User: The target is the transmembrane protein 256 homolog from Filarioidea.

Target sequence: LDRTIIVMDYLISFMDSVCPPKSSRTTMSSKSINMSLNFMKETHLIRLAGFSGALAISLGAYGAHVLRESGNTDERRVRSFETGNRYHLIHSATLFFANKARFPWLTVSLLLSGMAIFSGTLYHYSITGKDSLRKYTPIGGVMYILAWLSFLL

Starting minibinder: MSLSELVRRVRRRLRRRFRGLSPEEQGEAGFALTAEGVARLADPADREPDSPPWRFLENAFVP

The two are predicted to dock like this:
Amino acid sequence: LDRTIIVMDYLISFMDSVCPPKSSRTTMSSKSINMSLNFMKETHLIRLAGFSGALAISLGAYGAHVLRESGNTDERRVRSFETGNRYHLIHSATLFFANKARFPWLTVSLLLSGMAIFSGTLYHYSITGKDSLRKYTPIGGVMYILAWLSFLL
Amino acid sequence: MSLSELVRRVRRRLRRRFRGLSPEEQGEAGFALTAEGVARLADPADREPDSPPWRFLENAFVP
Repeated sequence: LDRTIIVMDYLISFMDSVCPPKSSRTTMSSKSINMSLNFMKETHLIRLAGFSGALAISLGAYGAHVLRESGNTDERRVRSFETGNRYHLIHSATLFFANKARFPWLTVSLLLSGMAIFSGTLYHYSITGKDSLRKYTPIGGVMYILAWLSFLL
Repeated sequence: MSLSELVRRVRRRLRRRFRGLSPEEQGEAGFALTAEGVARLADPADREPDSPPWRFLENAFVP
């Protein structure tokens, strides 16, 4: 299976579930394939960036209420959450410009991997207290750095 | 080698790799390059955990 199509299908399914349409099961044929092939048009990138940004803001509100109200005084966990959230939001905004890169798919892949690895491992640590995944955080940071550098190509 | 020459070489190599690809194939190439990079950085056999460059990256990204 094409990994790009799978990721796009997951995102498209989520957007459809926010709006309550009862679509036919047979509408997934040729039209779904054509929509998947056109996913990286500017409209789809804007929707991806918007979803990611909304998620980042929602998680920020979660962190402000849950981590602080629970009386968690572990400064490292709070700081890790804030750092991961800040980078998640910044790079969600950066996604709006990925189609301007000379190699848009590379830039998008680097940004998404950075958000998944850097912000994801920091969220995991801050929420669960387990640091089993923190050793992977620098890899996400490198993906972010490469994403920004890819705009210079 | 200068920064501008490095950028030019990287641009040229990537342009070759993406040349003639459909949008779907460009997506596959972009994700494959990224996945290869992640795999190499995560492979313990390919990195030295006590090496100064790796320890610097850990310190720079861990708050």

All structures and outcomes here are predictions, and none comes from a binding measurement.

The first mutant changes the binder's G to N at position 27 and L to V at position 57. What happens?

Reply: G27, in helix 2, grazes the target's W105, and L57, in helix 3, rests against its V142. The mutant ranks far lower than the starting design, with no reliable pose. Polar asparagine may suit the tryptophan poorly, or valine may be too short, but the two effects cannot be separated.

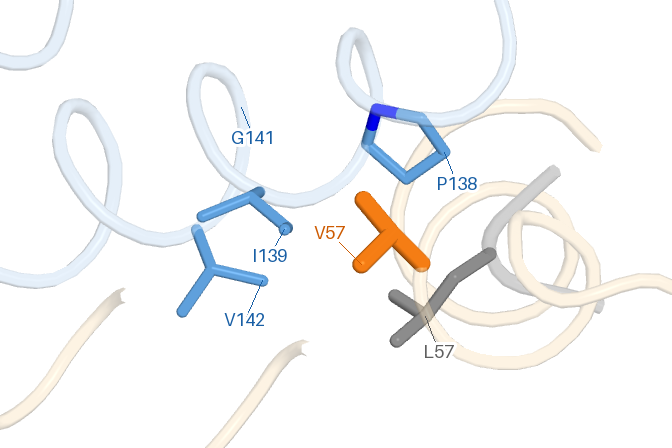
L to V at binder position 57, with the old side chain gray, the new one orange, and target P138, I139, G141 and V142 blue. Each close-up shows one of several predicted models, with close polar atoms joined by dashes; some don't hold up in repeat predictions, and the text doesn't count them.

User: What about Q to L at position 26 with P to W at position 63?

Reply: Q26 lies against the target's W105, and the terminal P63 against its S80. The pair is predicted to impair binding severely. No trustworthy pose emerges; tryptophan may be too bulky for proline's place, though either mutation could be responsible.

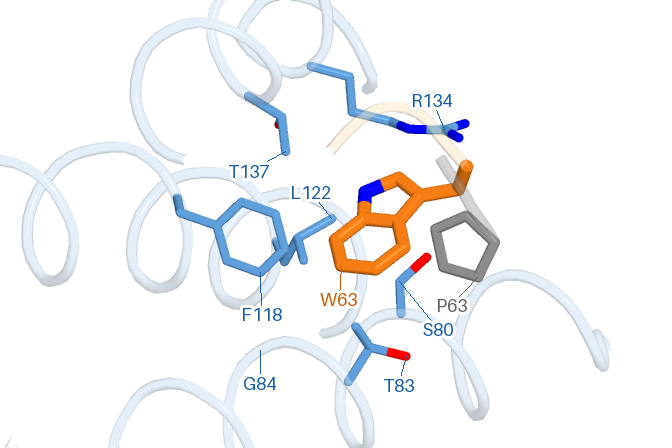
P to W at position 63, near target S80, T83 and L122.

User: And G to A at position 30?

Reply: G30, in helix 2, just brushes the target's W105, L106 and S109. This mutant is predicted to bind much more weakly. Its placement is uncertain, so crowding by the added methyl is only a guess.

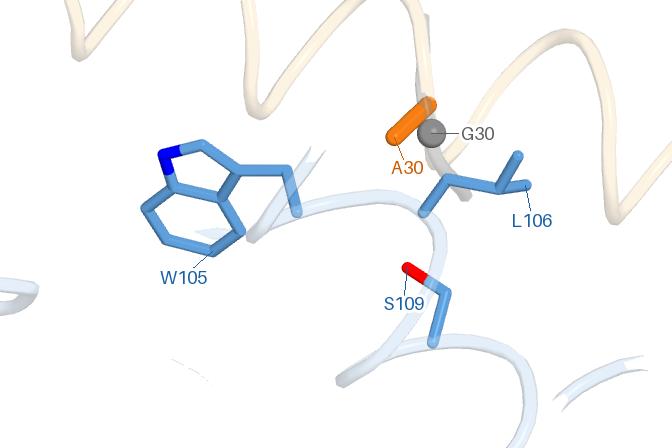
G to A at position 30, beside target W105, L106 and S109.

User: How does P to F at position 44 fare?

Reply: P44, in helix 2, has no lasting contact with the target. The mutation is predicted to improve binding and enters the baseline. F44 makes no steady contact either, but the binder shifts. Its A45 meets the target's Y136, while its D46 hydrogen-bonds to that tyrosine and forms a salt bridge with target K135. The binder's E58 and F61 lose some packing. Removing proline may let the backbone settle differently, an indirect benefit.

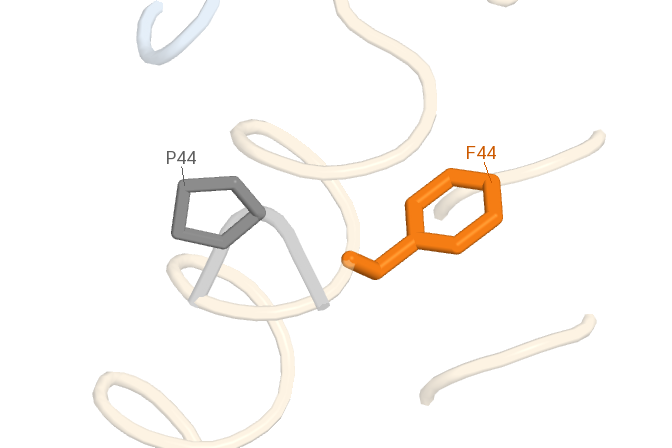
P to F at position 44, with no target residue close enough to draw.

User: What does G to A at position 27 do?

Reply: G27 only skims the target's W105. The mutant is predicted to bind more tightly and becomes the baseline. A27 packs against that tryptophan, and in the shifted pose the binder's F31 reaches target L112. Target S109 now hydrogen-bonds with the binder's T34 and G30 backbone instead of the F31 backbone. A methyl probably fills a small gap, and alanine also favors a helix more than glycine does.

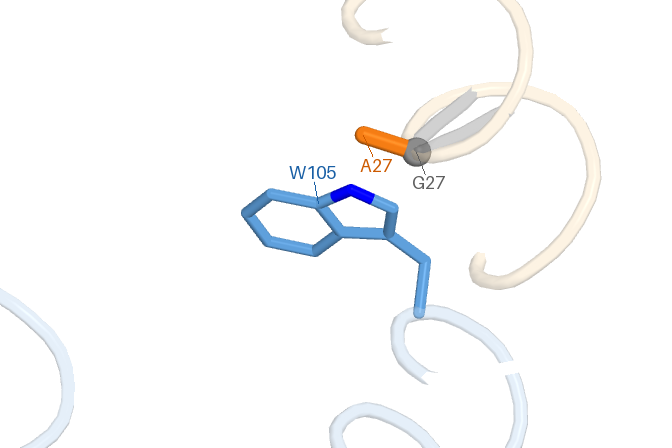
G to A at position 27, next to target W105.

User: And G to I at position 30?

Reply: The G30 backbone hydrogen-bonds to the target's S109. Isoleucine ranks far lower than the baseline. It contacts the target's W105 and L106, but the binder moves, losing the packing of L14 on target L106, that of F31 on target L112, and the bond from T34 to target S109. A branched side chain likely wedges the surfaces apart.

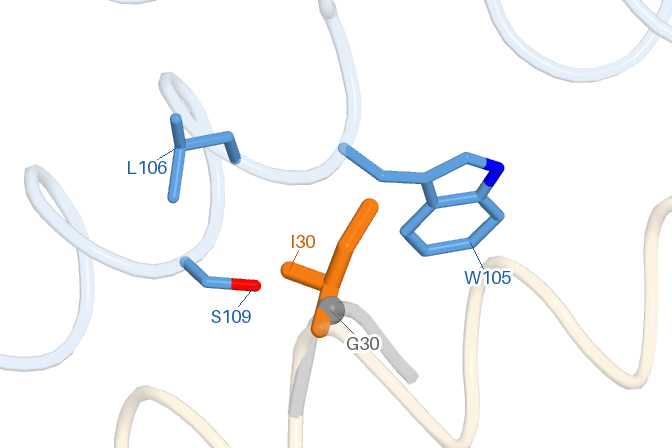
G to I at position 30, facing target W105, L106 and S109.

User: What about L to F at position 14?

Reply: The binder's L14, in helix 1, nestles against the target's F103 and L106. Phenylalanine is predicted to diminish binding. The ring meets the target's L11, M15 and L153 instead, and the binder's V10 slips off target L153. It seems too large for leucine's niche.

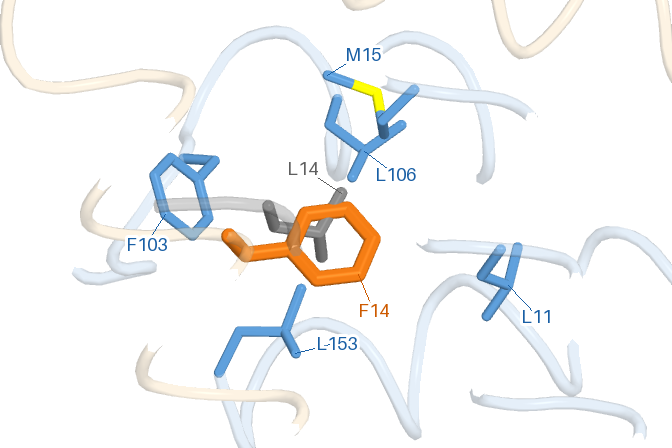
L to F at position 14, among target L11, M15, F103, L106 and L153.

User: And L to H at position 14?

Reply: This replaces the same leucine against the target's F103 and L106. Predicted binding is far weaker, and no dependable pose is found. A polar ring is probably a poor partner for these greasy side chains.

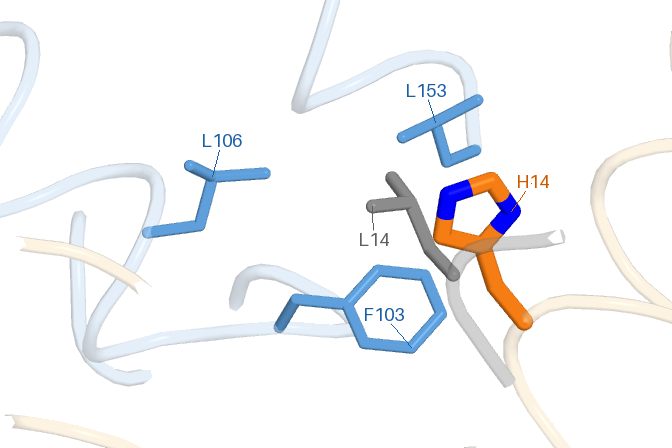
L to H at position 14, near target F103, L106 and L153.

User: How about L to M at position 14?

Reply: Again the leucine touching target F103 and L106 is replaced. The mutant ranks lower. Methionine keeps the target's F103 and reaches its L153 but misses its L106, while the binder's F31 leaves target W105. Leucine's shape apparently matters as well as its hydrophobicity.

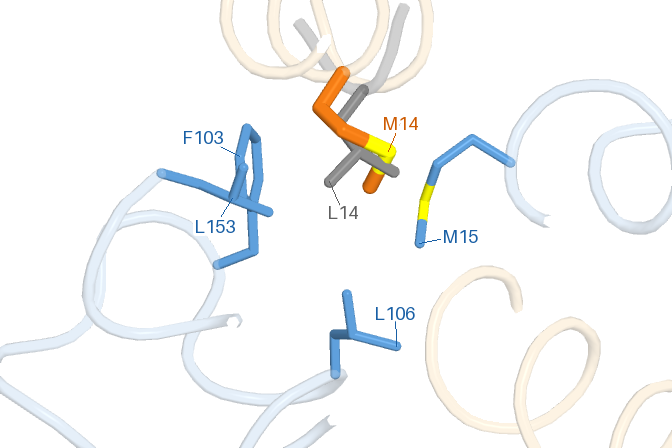
L to M at position 14, with target M15, F103, L106 and L153.

User: What happens with R to K at position 11 plus E to F at position 25?

Reply: R11, in helix 1, lies against the target's R102, despite their like charges, and against its L153, whose backbone it hydrogen-bonds. E25 has no stable target contact. Together the mutations are predicted to impair binding greatly, leaving the pose unresolved. Lysine may not reproduce arginine's bond, but the phenylalanine could equally be the cause.

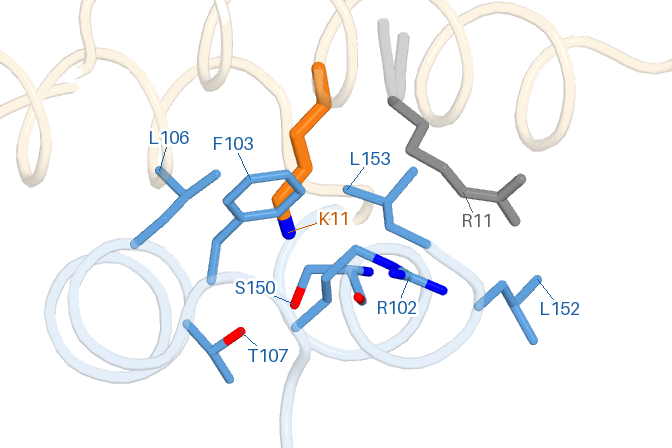
R to K at position 11, near target R102, F103 and L153.

User: And Q to I at position 26 with A to M at position 45?

Reply: Q26 now only grazes the target's W105, while A45 sits against its Y136. This mutant ranks far below the baseline and has no convincing pose. Methionine might overfill alanine's space, or isoleucine might disturb helix 2; neither is tested alone.

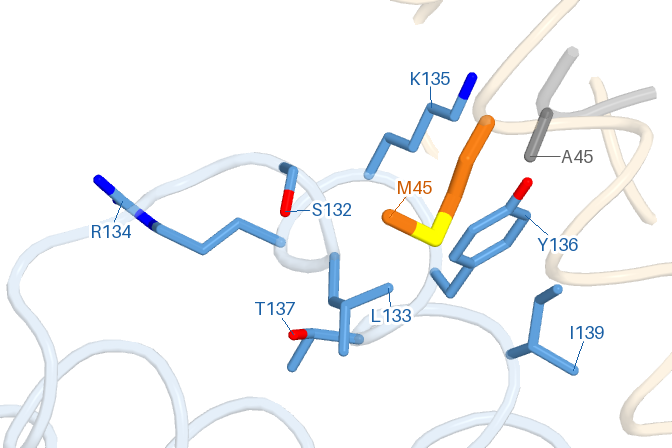
A to M at position 45, near target K135, Y136 and I139.

User: What about R to D at position 11?

Reply: R11 sits by the target's positively charged R102 and bonds to its L153 backbone. Aspartate is predicted to diminish binding. It forms a salt bridge with target R102 and still touches target L153, but the backbone bond goes, and the binder's F31 loses target L112. Arginine's reach and hydrogen bonding may be worth more than opposite charge.

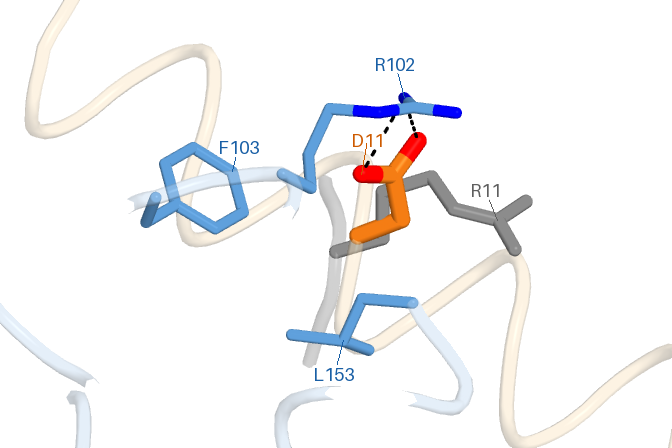
R to D at position 11, beside target R102, F103 and L153.

User: How does G to A at position 30 fare with P to L at position 53?

Reply: G30 bonds through its backbone to the target's S109, and P53, in helix 3, lightly touches its P138. The pair is predicted to boost binding, and both join the baseline. A30 packs against the target's W105 and L106, while L53 has no steady contact. Helix 3 resettles: the binder's W54 takes over from its F56 on target P138 and I139, its L57 gains target P138, and its P49 leaves target K135.

Alanine at 30 ranks far lower on the starting design, so its effect seems to depend on context. The mutations at 27, 44 or 53 may accommodate it, and neither member of this pair can take sole credit.

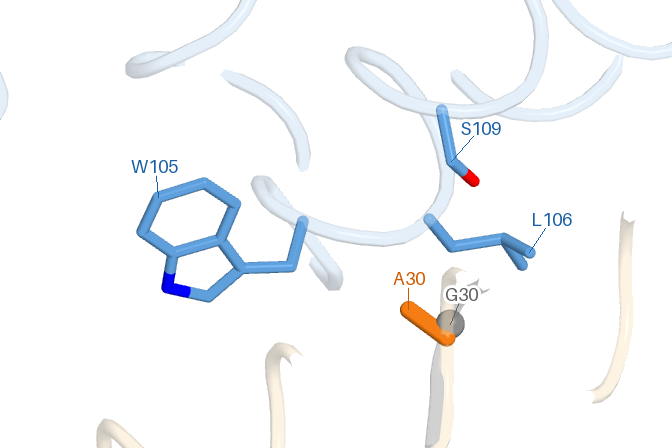
G to A at position 30, against target W105, L106 and S109.

User: And R to K at position 15 with A to T at position 29?

Reply: The binder's R15 is near the target's like-charged R102, and A29 has no regular target contact. Predicted binding is about the same, so the baseline stays. K15 remains near target R102 and adds contact with target F103, T29 makes none, and the binder's R13 gains a salt bridge with target D16. Keeping the positive charge probably changes little.

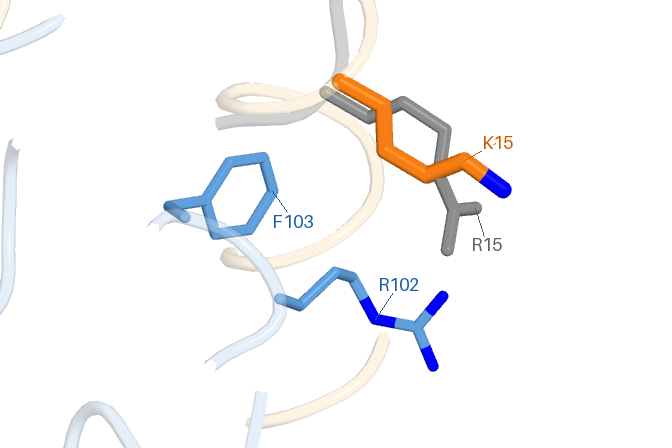
R to K at position 15, by target R102 and F103.

User: What about P to D at position 63?

Reply: P63 now fits against the target's S80, T83 and L122, with a backbone hydrogen bond to its R76. The mutant is predicted to bind more weakly. Aspartate trades those contacts for a salt bridge with target R79, and the binder's V62 loses target P138. An exposed charge pair likely cannot repay proline's snug packing.

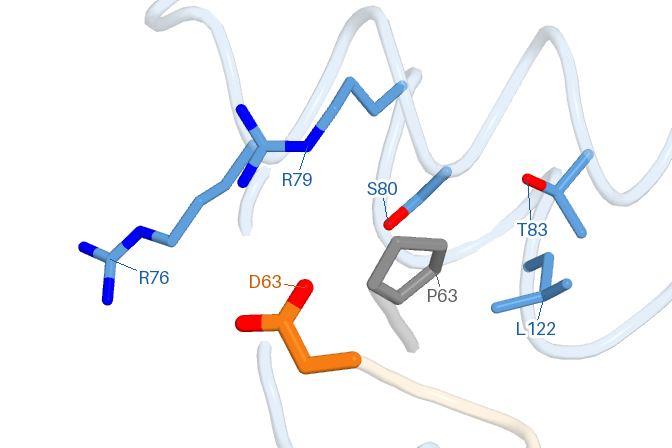
P to D at position 63, among target R76, R79, S80, T83 and L122.

User: And R to V at position 17?

Reply: R17, in helix 1, hydrogen-bonds to the target's M15 backbone and leans on its C19. The mutant ranks about level with the baseline and is not kept. Valine makes no steady contact, and the binder's F31 loses target L112 while its T34 loses the bond to target S109. The contacts do not explain why this costs so little.

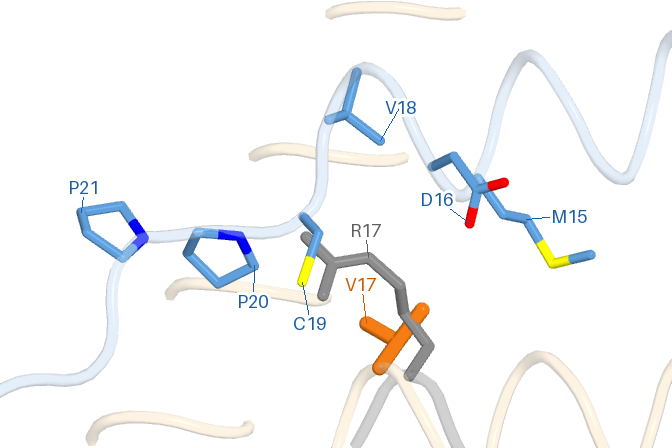
R to V at position 17, near target M15, D16 and C19.

User: Which design is best overall, and what does this target want?

Reply: The best carries G to A at positions 27 and 30, P to F at position 44 and P to L at position 53. It is predicted to bind far more tightly than the start, with a confidently modelled interface.

Final sequence: MSLSELVRRVRRRLRRRFRGLSPEEQAEAAFALTAEGVARLADFADREPDSPLWRFLENAFVP

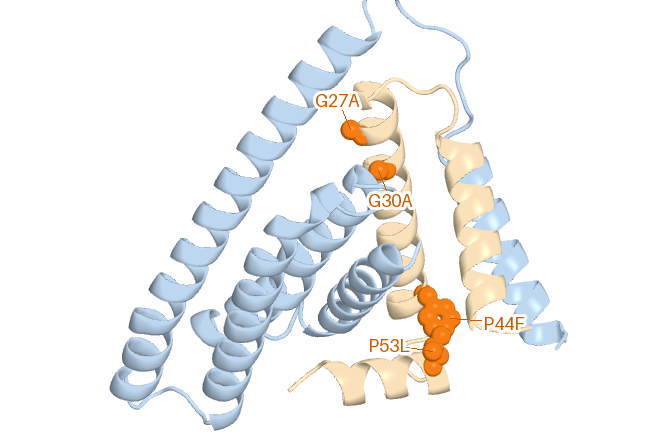
The whole final complex, with the target pale blue, the binder pale orange and the changed side chains as orange spheres.

The predictions favor closely fitted, mostly nonpolar contacts. The target's F103, W105 and L106 suit leucine at binder position 14 and alanine at 27, with alanine at 30 favored only alongside the other kept mutations. The binder's F31, V38, L41, W54, L57 and F61 cover hydrophobic surface that includes target L112, I117, F118, P138, I139 and V142, though none is tested alone.

Polar anchors come from the binder's R11 to the target's L153 backbone, T34 to target S109, and D46 to target K135 and Y136. Proline is preferred at binder position 63, whereas replacing it at 44, and possibly 53, seems to help indirectly. Positions 15, 17 and 29 tolerate the substitutions tried.

The predictions argue against bulk at 30, rings or methionine at 14, and giving up packing or hydrogen bonds for a salt bridge at 11 or 63.